Minibinder design against a Poseidonia TusA family sulfurtransferase

The target is a sulfurtransferase TusA family protein from Poseidonia.

Target sequence: MAEKKSEVKATHRLDVLGFYCPVPVVKTRQTLHKLTNGDVLEVLADDPETLHDMPLLLNRSQHQLLGIVNENGEIRFTIEVIK

Starting binder sequence: DPLYHNMYVAVPFTVDGIPYLIAALVEDGILYLDLRAKGVPRYLVSVSEESPYFRRVLELVLRANNAKSDKEKLRIFKEIRRIIEENPEEFPPI

Here is the predicted structure of the unmutated complex.
Amino acid sequence: MAEKKSEVKATHRLDVLGFYCPVPVVKTRQTLHKLTNGDVLEVLADDPETLHDMPLLLNRSQHQLLGIVNENGEIRFTIEVIK
Amino acid sequence: DPLYHNMYVAVPFTVDGIPYLIAALVEDGILYLDLRAKGVPRYLVSVSEESPYFRRVLELVLRANNAKSDKEKLRIFKEIRRIIEENPEEFPPI
């Protein structure tokens, strides 16, 4: 059952299903660059390397990784845009 | 004017049981690289088409993609890493 921390609603969604490294992180970076402070980006990926790549990308940024949900080969990243 | 548009290349290979990856995406005049192997620092970096290294590294990636052996791919992998290590200002992280 979902806990209280999953209340954040995405303002934007990026679908990178079917793409392999480095494409998912490149597309995420490009999207974050275009978004506005306070936006919440949800990224949908199925390349398992994104589990390592996305935190690395975000650690070099001001944006905050709010959560990762990994089910049935789909990985959903929730990112708060901080600028 | 760039001759390379929206290109993706992935060259996975194995030498002595160690998996390697040379992956590259060219988009909007930027070459994005993912170079990985177990036990070495991963490079997840980019280089602009305006850099003198854009064409050189892209040609190495394409050569690795067409290489006849995994040992040749490894030599190319090491050469790309050497270029990045010698010119880090030209290869900012993604």

All structures and binding changes here are computed predictions, and none is confirmed by measurement.

Trial 1 edits the binder's tyrosine 32 to isoleucine, and the predicted takeaway is that binding deteriorates. The edit swaps an aromatic ring on strand 3 for a branched aliphatic group. Neither version docks reliably, so contacts cannot explain the loss. The starting design remains the parent, the best design so far and the base for further edits.

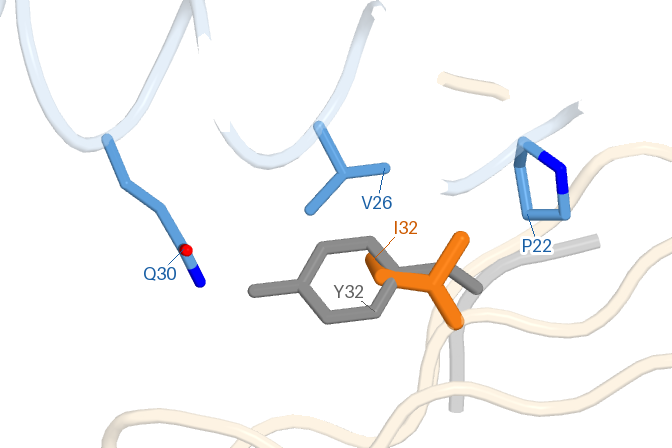
Tyrosine 32 to isoleucine, with the old side chain in gray, the new one in orange and target Pro22, Val26 and Gln30 in blue. Here and below, any dashes link polar atoms that lie close in one sampled model; only those that persist from model to model count as bonds in the text.

Trial 2 changes glutamate 27 to lysine, arginine 36 to glutamine and arginine 42 to lysine. This form is predicted to grip the target less tightly. It reverses a charge on strand 2, removes one on strand 3 and keeps one in a loop. Placement stays uncertain, and no single edit can be blamed.

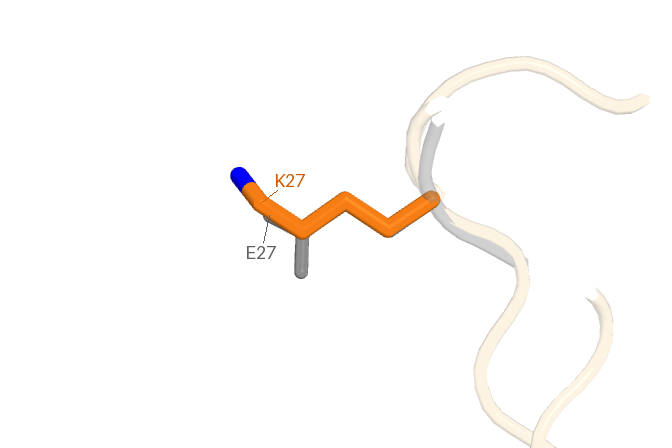
Glutamate 27 to lysine, with the old binder overlaid on the new pose and no target residue near enough to draw.

In trial 3, changing leucine 25 to isoleucine, tyrosine 32 to leucine and leucine 44 to phenylalanine appears, in the model, to impair binding. These edits reshape hydrophobic side chains on strands 2, 3 and 4, with no trustworthy contacts to show which matters.

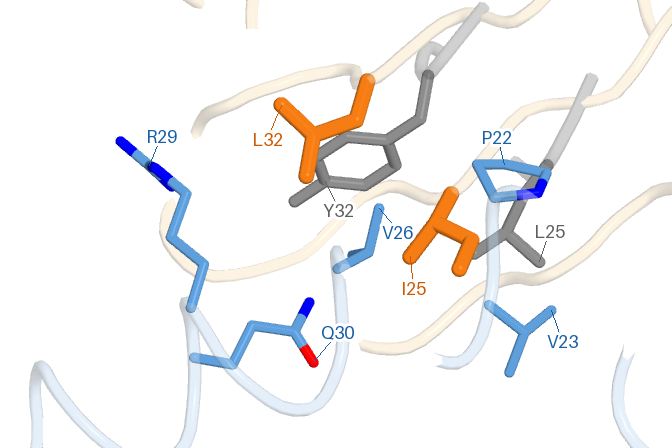
Leucine 25 to isoleucine and tyrosine 32 to leucine, with target Pro22, Val23, Val26, Arg29 and Gln30.

Trial 4 takes leucine 25 to arginine, tyrosine 32 to isoleucine and arginine 42 to tryptophan. Bearing these substitutions, the binder is expected to bind less strongly. Its position on the target is unresolved. Ile32 is already unfavorable alone, so the result says little about adding charge at 25 or a bulky ring at 42.

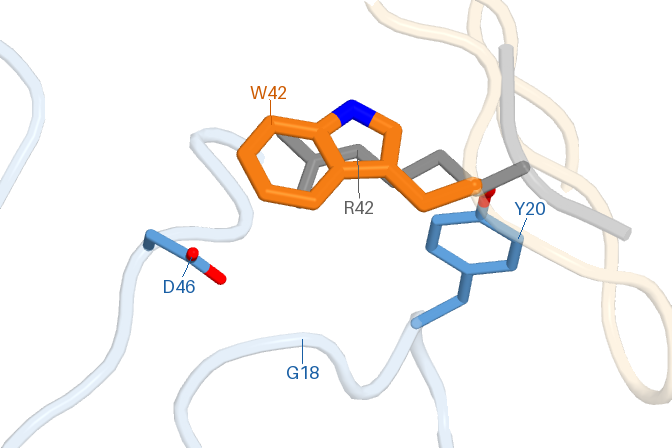
Arginine 42 to tryptophan, with the old binder overlaid on the new pose, beside target Gly18, Tyr20 and Asp46.

For trial 5, glutamate 27 to leucine, the computed takeaway is that binding holds about steady. Replacing this strand 2 acid with a hydrophobic group leaves the docking uncertain, and the edit is not kept.

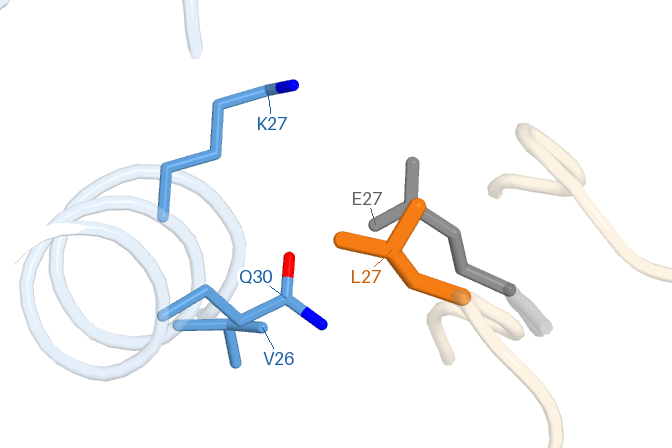
Glutamate 27 to leucine, with target Val26, Lys27 and Gln30.

In trial 6, the glutamate 49 to arginine form of the binder is predicted to grip about as tightly as the parent. The new loop arginine makes no lasting contact with the target, which may be why reversing the charge matters little. The parent stays.

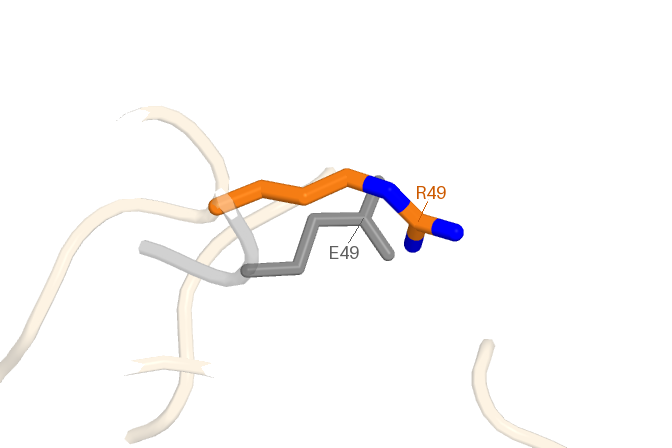
Binder glutamate 49 to arginine, with no target residue near enough to draw.

In trial 7, alanine 23 to isoleucine appears to impair predicted binding. A methyl group on strand 2 becomes a larger, branched side chain, but with no dependable pose before or after, the cause is unclear.

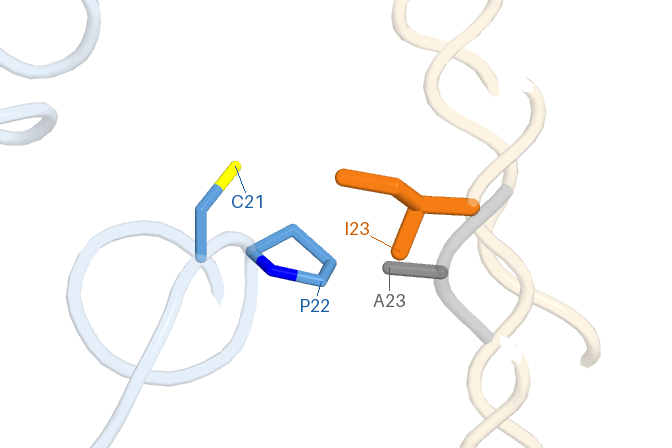
Alanine 23 to isoleucine, with target Cys21 and Pro22.

Trial 8 changes glutamate 27 to aspartate, tyrosine 32 to lysine and arginine 42 to histidine. With these substitutions, the binder is modelled as binding less strongly. They shorten an acid, replace a ring with a positive chain and largely neutralize a loop residue. No reliable contacts separate their effects.

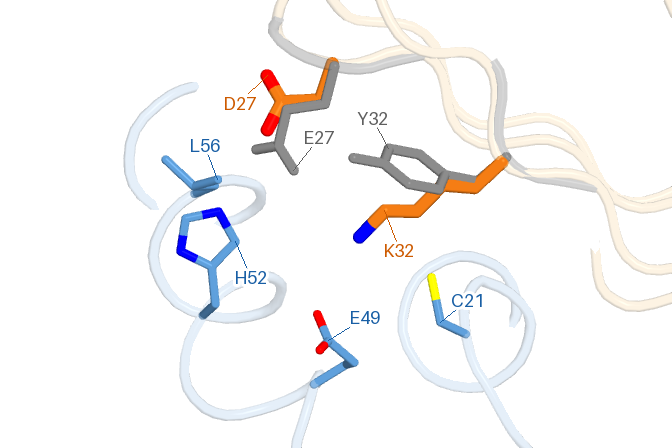
Glutamate 27 to aspartate and tyrosine 32 to lysine, with the old binder overlaid on the new pose, beside target Cys21, Glu49, His52 and Leu56.

The takeaway for trial 9, alanine 23 to leucine, is that predicted binding deteriorates. The pose is again uncertain. Since leucine and isoleucine both lose ground, this position may have little room for a larger side chain.

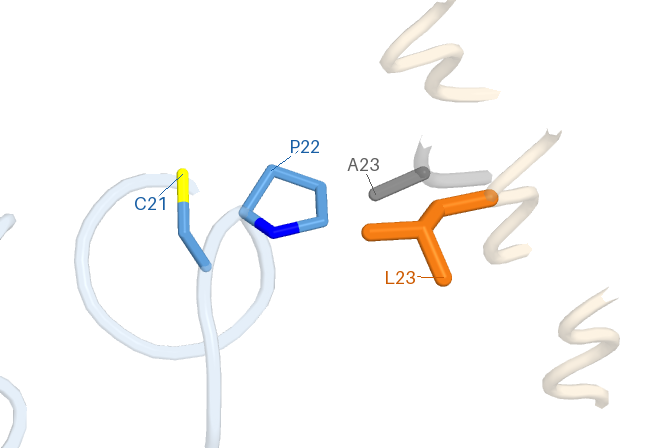
Alanine 23 to leucine, with target Cys21 and Pro22.

In trial 10, the tyrosine 32 to leucine form is expected to grip less tightly. There are no firm contacts to compare, but two aliphatic replacements now fare poorly on their own, hinting that a flat aromatic ring suits this position.

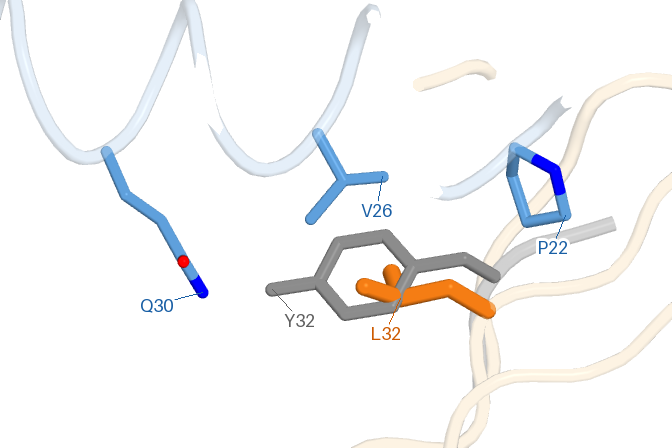
Tyrosine 32 to leucine, with target Pro22, Val26 and Gln30.

In trial 11, leucine 21 to isoleucine appears to have little effect on computed binding. Moving a branch on this strand 2 side chain preserves its size and hydrophobicity. The docking remains unsettled, and the edit is dropped.

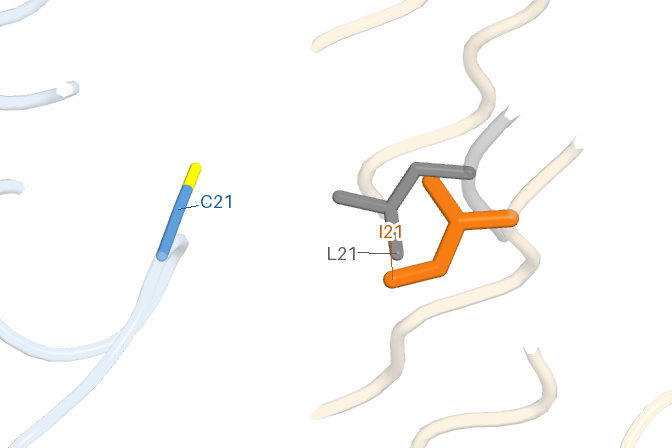
Binder leucine 21 to isoleucine, with target Cys21.

Trial 12 takes tyrosine 32 to valine, leucine 44 to isoleucine and isoleucine 94 to leucine. Carrying these, the binder is predicted to bind less strongly. The edits on strand 4 and at the C-terminus are conservative, so losing the ring at 32 is a plausible cause, though it is neither isolated nor backed by a reliable pose.

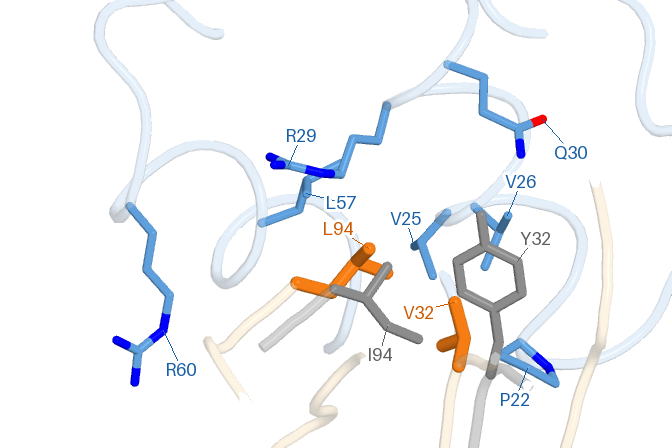
Isoleucine 94 to leucine and tyrosine 32 to valine, with target residues including Pro22, Val26, Arg29 and Arg60.

Trial 13 changes leucine 25 to arginine, aspartate 34 to leucine and isoleucine 94 to methionine. The modelled takeaway is that binding deteriorates. Strand 2 gains a charge, strand 3 loses one and the terminal side chain becomes more flexible. No credible interface emerges to explain the decline.

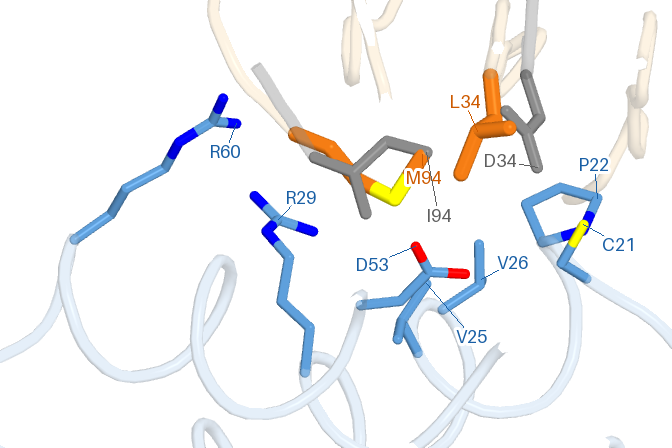
Isoleucine 94 to methionine and aspartate 34 to leucine, with target residues including Cys21, Pro22, Arg29 and Arg60.

In trial 14, the tyrosine 8 to valine form is predicted to grip less tightly. Strand 1 loses both a broad ring and a hydroxyl, and the uncertain docking cannot show which is missed. The starting design is still the parent.

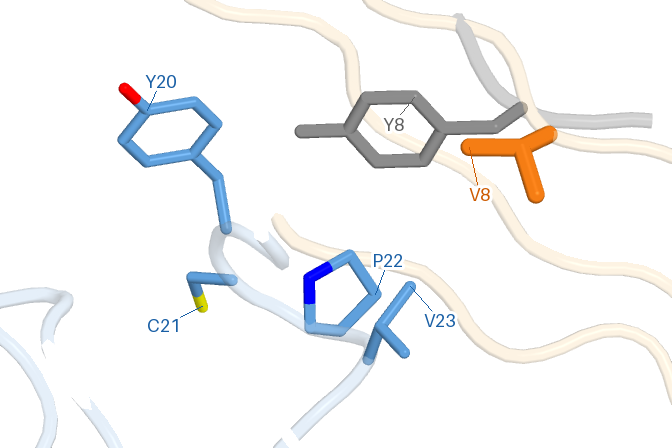
Tyrosine 8 to valine, with target Tyr20, Cys21, Pro22 and Val23.

In trial 15, aspartate 34 to asparagine appears to improve predicted binding greatly. Where the parent has no dependable pose, this design settles onto the target. Its Asn34, on strand 3, rests against target Cys21 and hydrogen bonds to both that residue's backbone and target Glu49. Aspartate and asparagine are nearly the same size, but the acid would probably repel Glu49, whereas the neutral amide can donate a hydrogen bond to it. That likely explains the gain. This design becomes the parent.

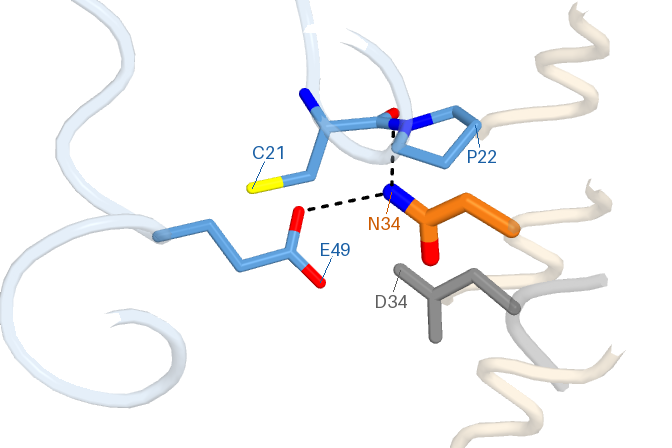
Aspartate 34 to asparagine, with target Cys21, Pro22 and Glu49.

Trial 16 takes glutamate 27 to methionine, tyrosine 32 to arginine and asparagine 34 to glutamine. Bearing these substitutions, the binder is expected to bind far less strongly, and its pose becomes unreliable. In the parent, Glu27 forms a salt bridge with target Lys27 and a hydrogen bond with target Gln30, while Tyr32 lies against target Pro22 and Val26. Methionine cannot make that salt bridge, arginine brings charge to a nonpolar patch, and glutamine may be too long to reproduce the bonds of Asn34. Any of these could contribute, and none is kept.

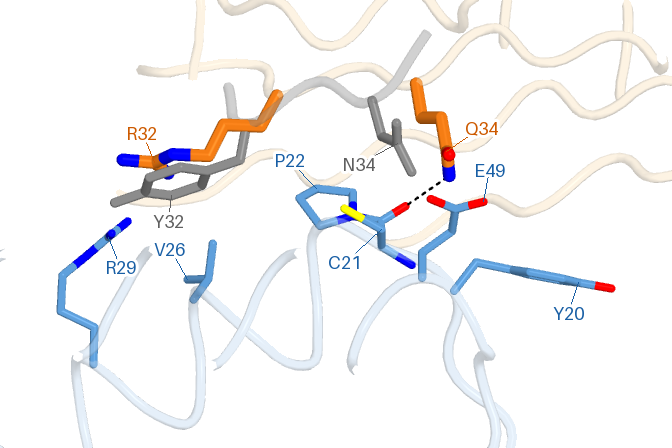
Asparagine 34 to glutamine and tyrosine 32 to arginine, with target residues including Cys21, Pro22, Val26 and Glu49.

Trial 17 changes leucine 25 to valine, asparagine 34 to isoleucine and arginine 42 to histidine. The takeaway is that predicted binding deteriorates sharply, again with no settled pose. The parent's Leu25 touches target Val23 and Val26, and its Arg42 forms salt bridges with target Glu49 and Asp53. Valine has less reach, histidine is shorter and mostly neutral, and isoleucine's side chain cannot hydrogen bond as Asn34 does. Their shares of the loss are unknown, and the parent stands.

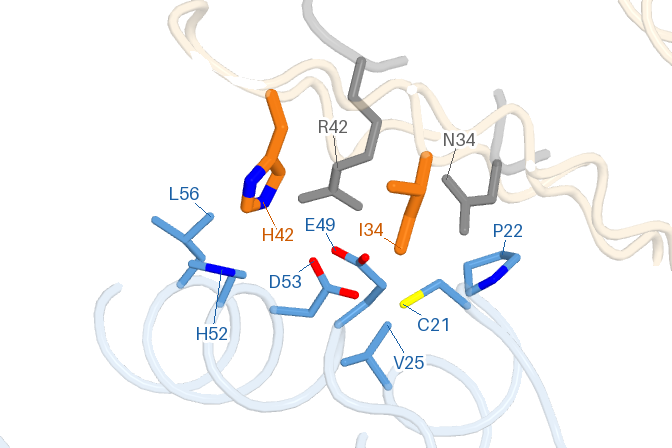
Asparagine 34 to isoleucine and arginine 42 to histidine, with target residues including Cys21, Glu49, His52 and Asp53.

Trial 18 takes tyrosine 32 to phenylalanine, leucine 44 to phenylalanine and asparagine 65 to lysine. This form is predicted to grip the target more tightly. Phe32 keeps tyrosine's contacts with target Pro22 and Val26, suggesting that they do not need the hydroxyl. On strand 4, Leu44 touches target Pro22 and Asp53, and the larger Phe44 also reaches Cys21 and Val25. Position 65, in helix 1, has no persistent target contact before or after. Broader packing at 44 is a plausible source of the gain, but it is not tested alone, and Phe44 also appears in the weaker design of trial 3. All three edits are kept.

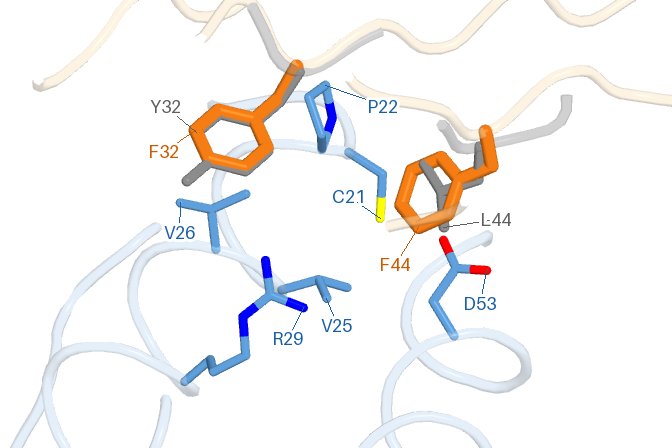
Leucine 44 to phenylalanine and tyrosine 32 to phenylalanine, with target residues including Cys21, Pro22, Val25, Val26 and Asp53.

The best design overall comes from trial 18 and differs from the start at Phe32, Asn34, Phe44 and Lys65. It has a confidently modelled interface and is predicted to bind far better than the starting design.

Final binder sequence: DPLYHNMYVAVPFTVDGIPYLIAALVEDGILFLNLRAKGVPRYFVSVSEESPYFRRVLELVLRAKNAKSDKEKLRIFKEIRRIIEENPEEFPPI

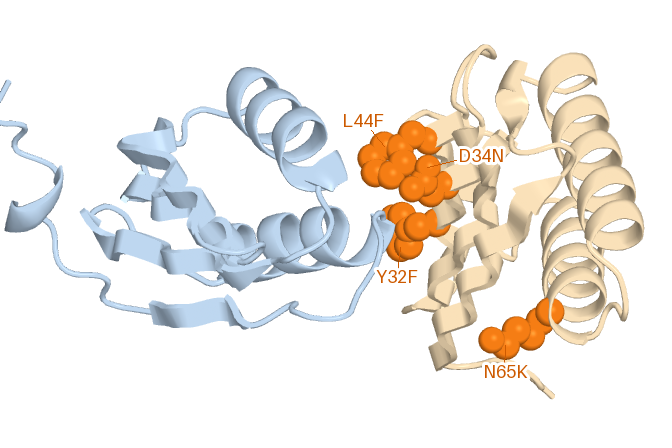
The final complex, with the target in pale blue, the binder in pale orange and the side chains that differ from the start as orange spheres.

The predictions favor a binder that covers the target's largely nonpolar stretch from Phe19 to Val26 and matches the charges around it. The clearest preference is for asparagine at binder position 34, a short, neutral amide that bonds to the target's Cys21 backbone and Glu49. Aromatic rings at 32 and 44 flank target Pro22. Binder Leu25 meets target Val23 and Val26, while binder Ala10 and Leu21 rest on target Tyr20. Binder Tyr8 lies against target Phe19 and Val23 and hydrogen bonds to the target's Tyr20 backbone.

Around this patch, the modelled interface pairs binder Arg36 with target Glu49, and binder Arg42 with target Glu49 and Asp53. Binder Glu27 engages target Lys27 and Gln30. The binder's terminal Ile94 touches target Pro22 and bonds through its backbone to target Arg29 and Arg60. These contacts suggest keeping positive side chains at 36 and 42, an acid at 27 and a hydrophobic residue at 94, though no single edit establishes those needs.

The predictions disfavor an acid at binder position 34 and, on the less certain evidence of poorly docked designs, an aliphatic residue at 32, valine at 8 and bulky replacements for Ala23. Longer or nonpolar residues at 34 and positive ones at 25 or 32 also fare poorly, but only in combination with other edits.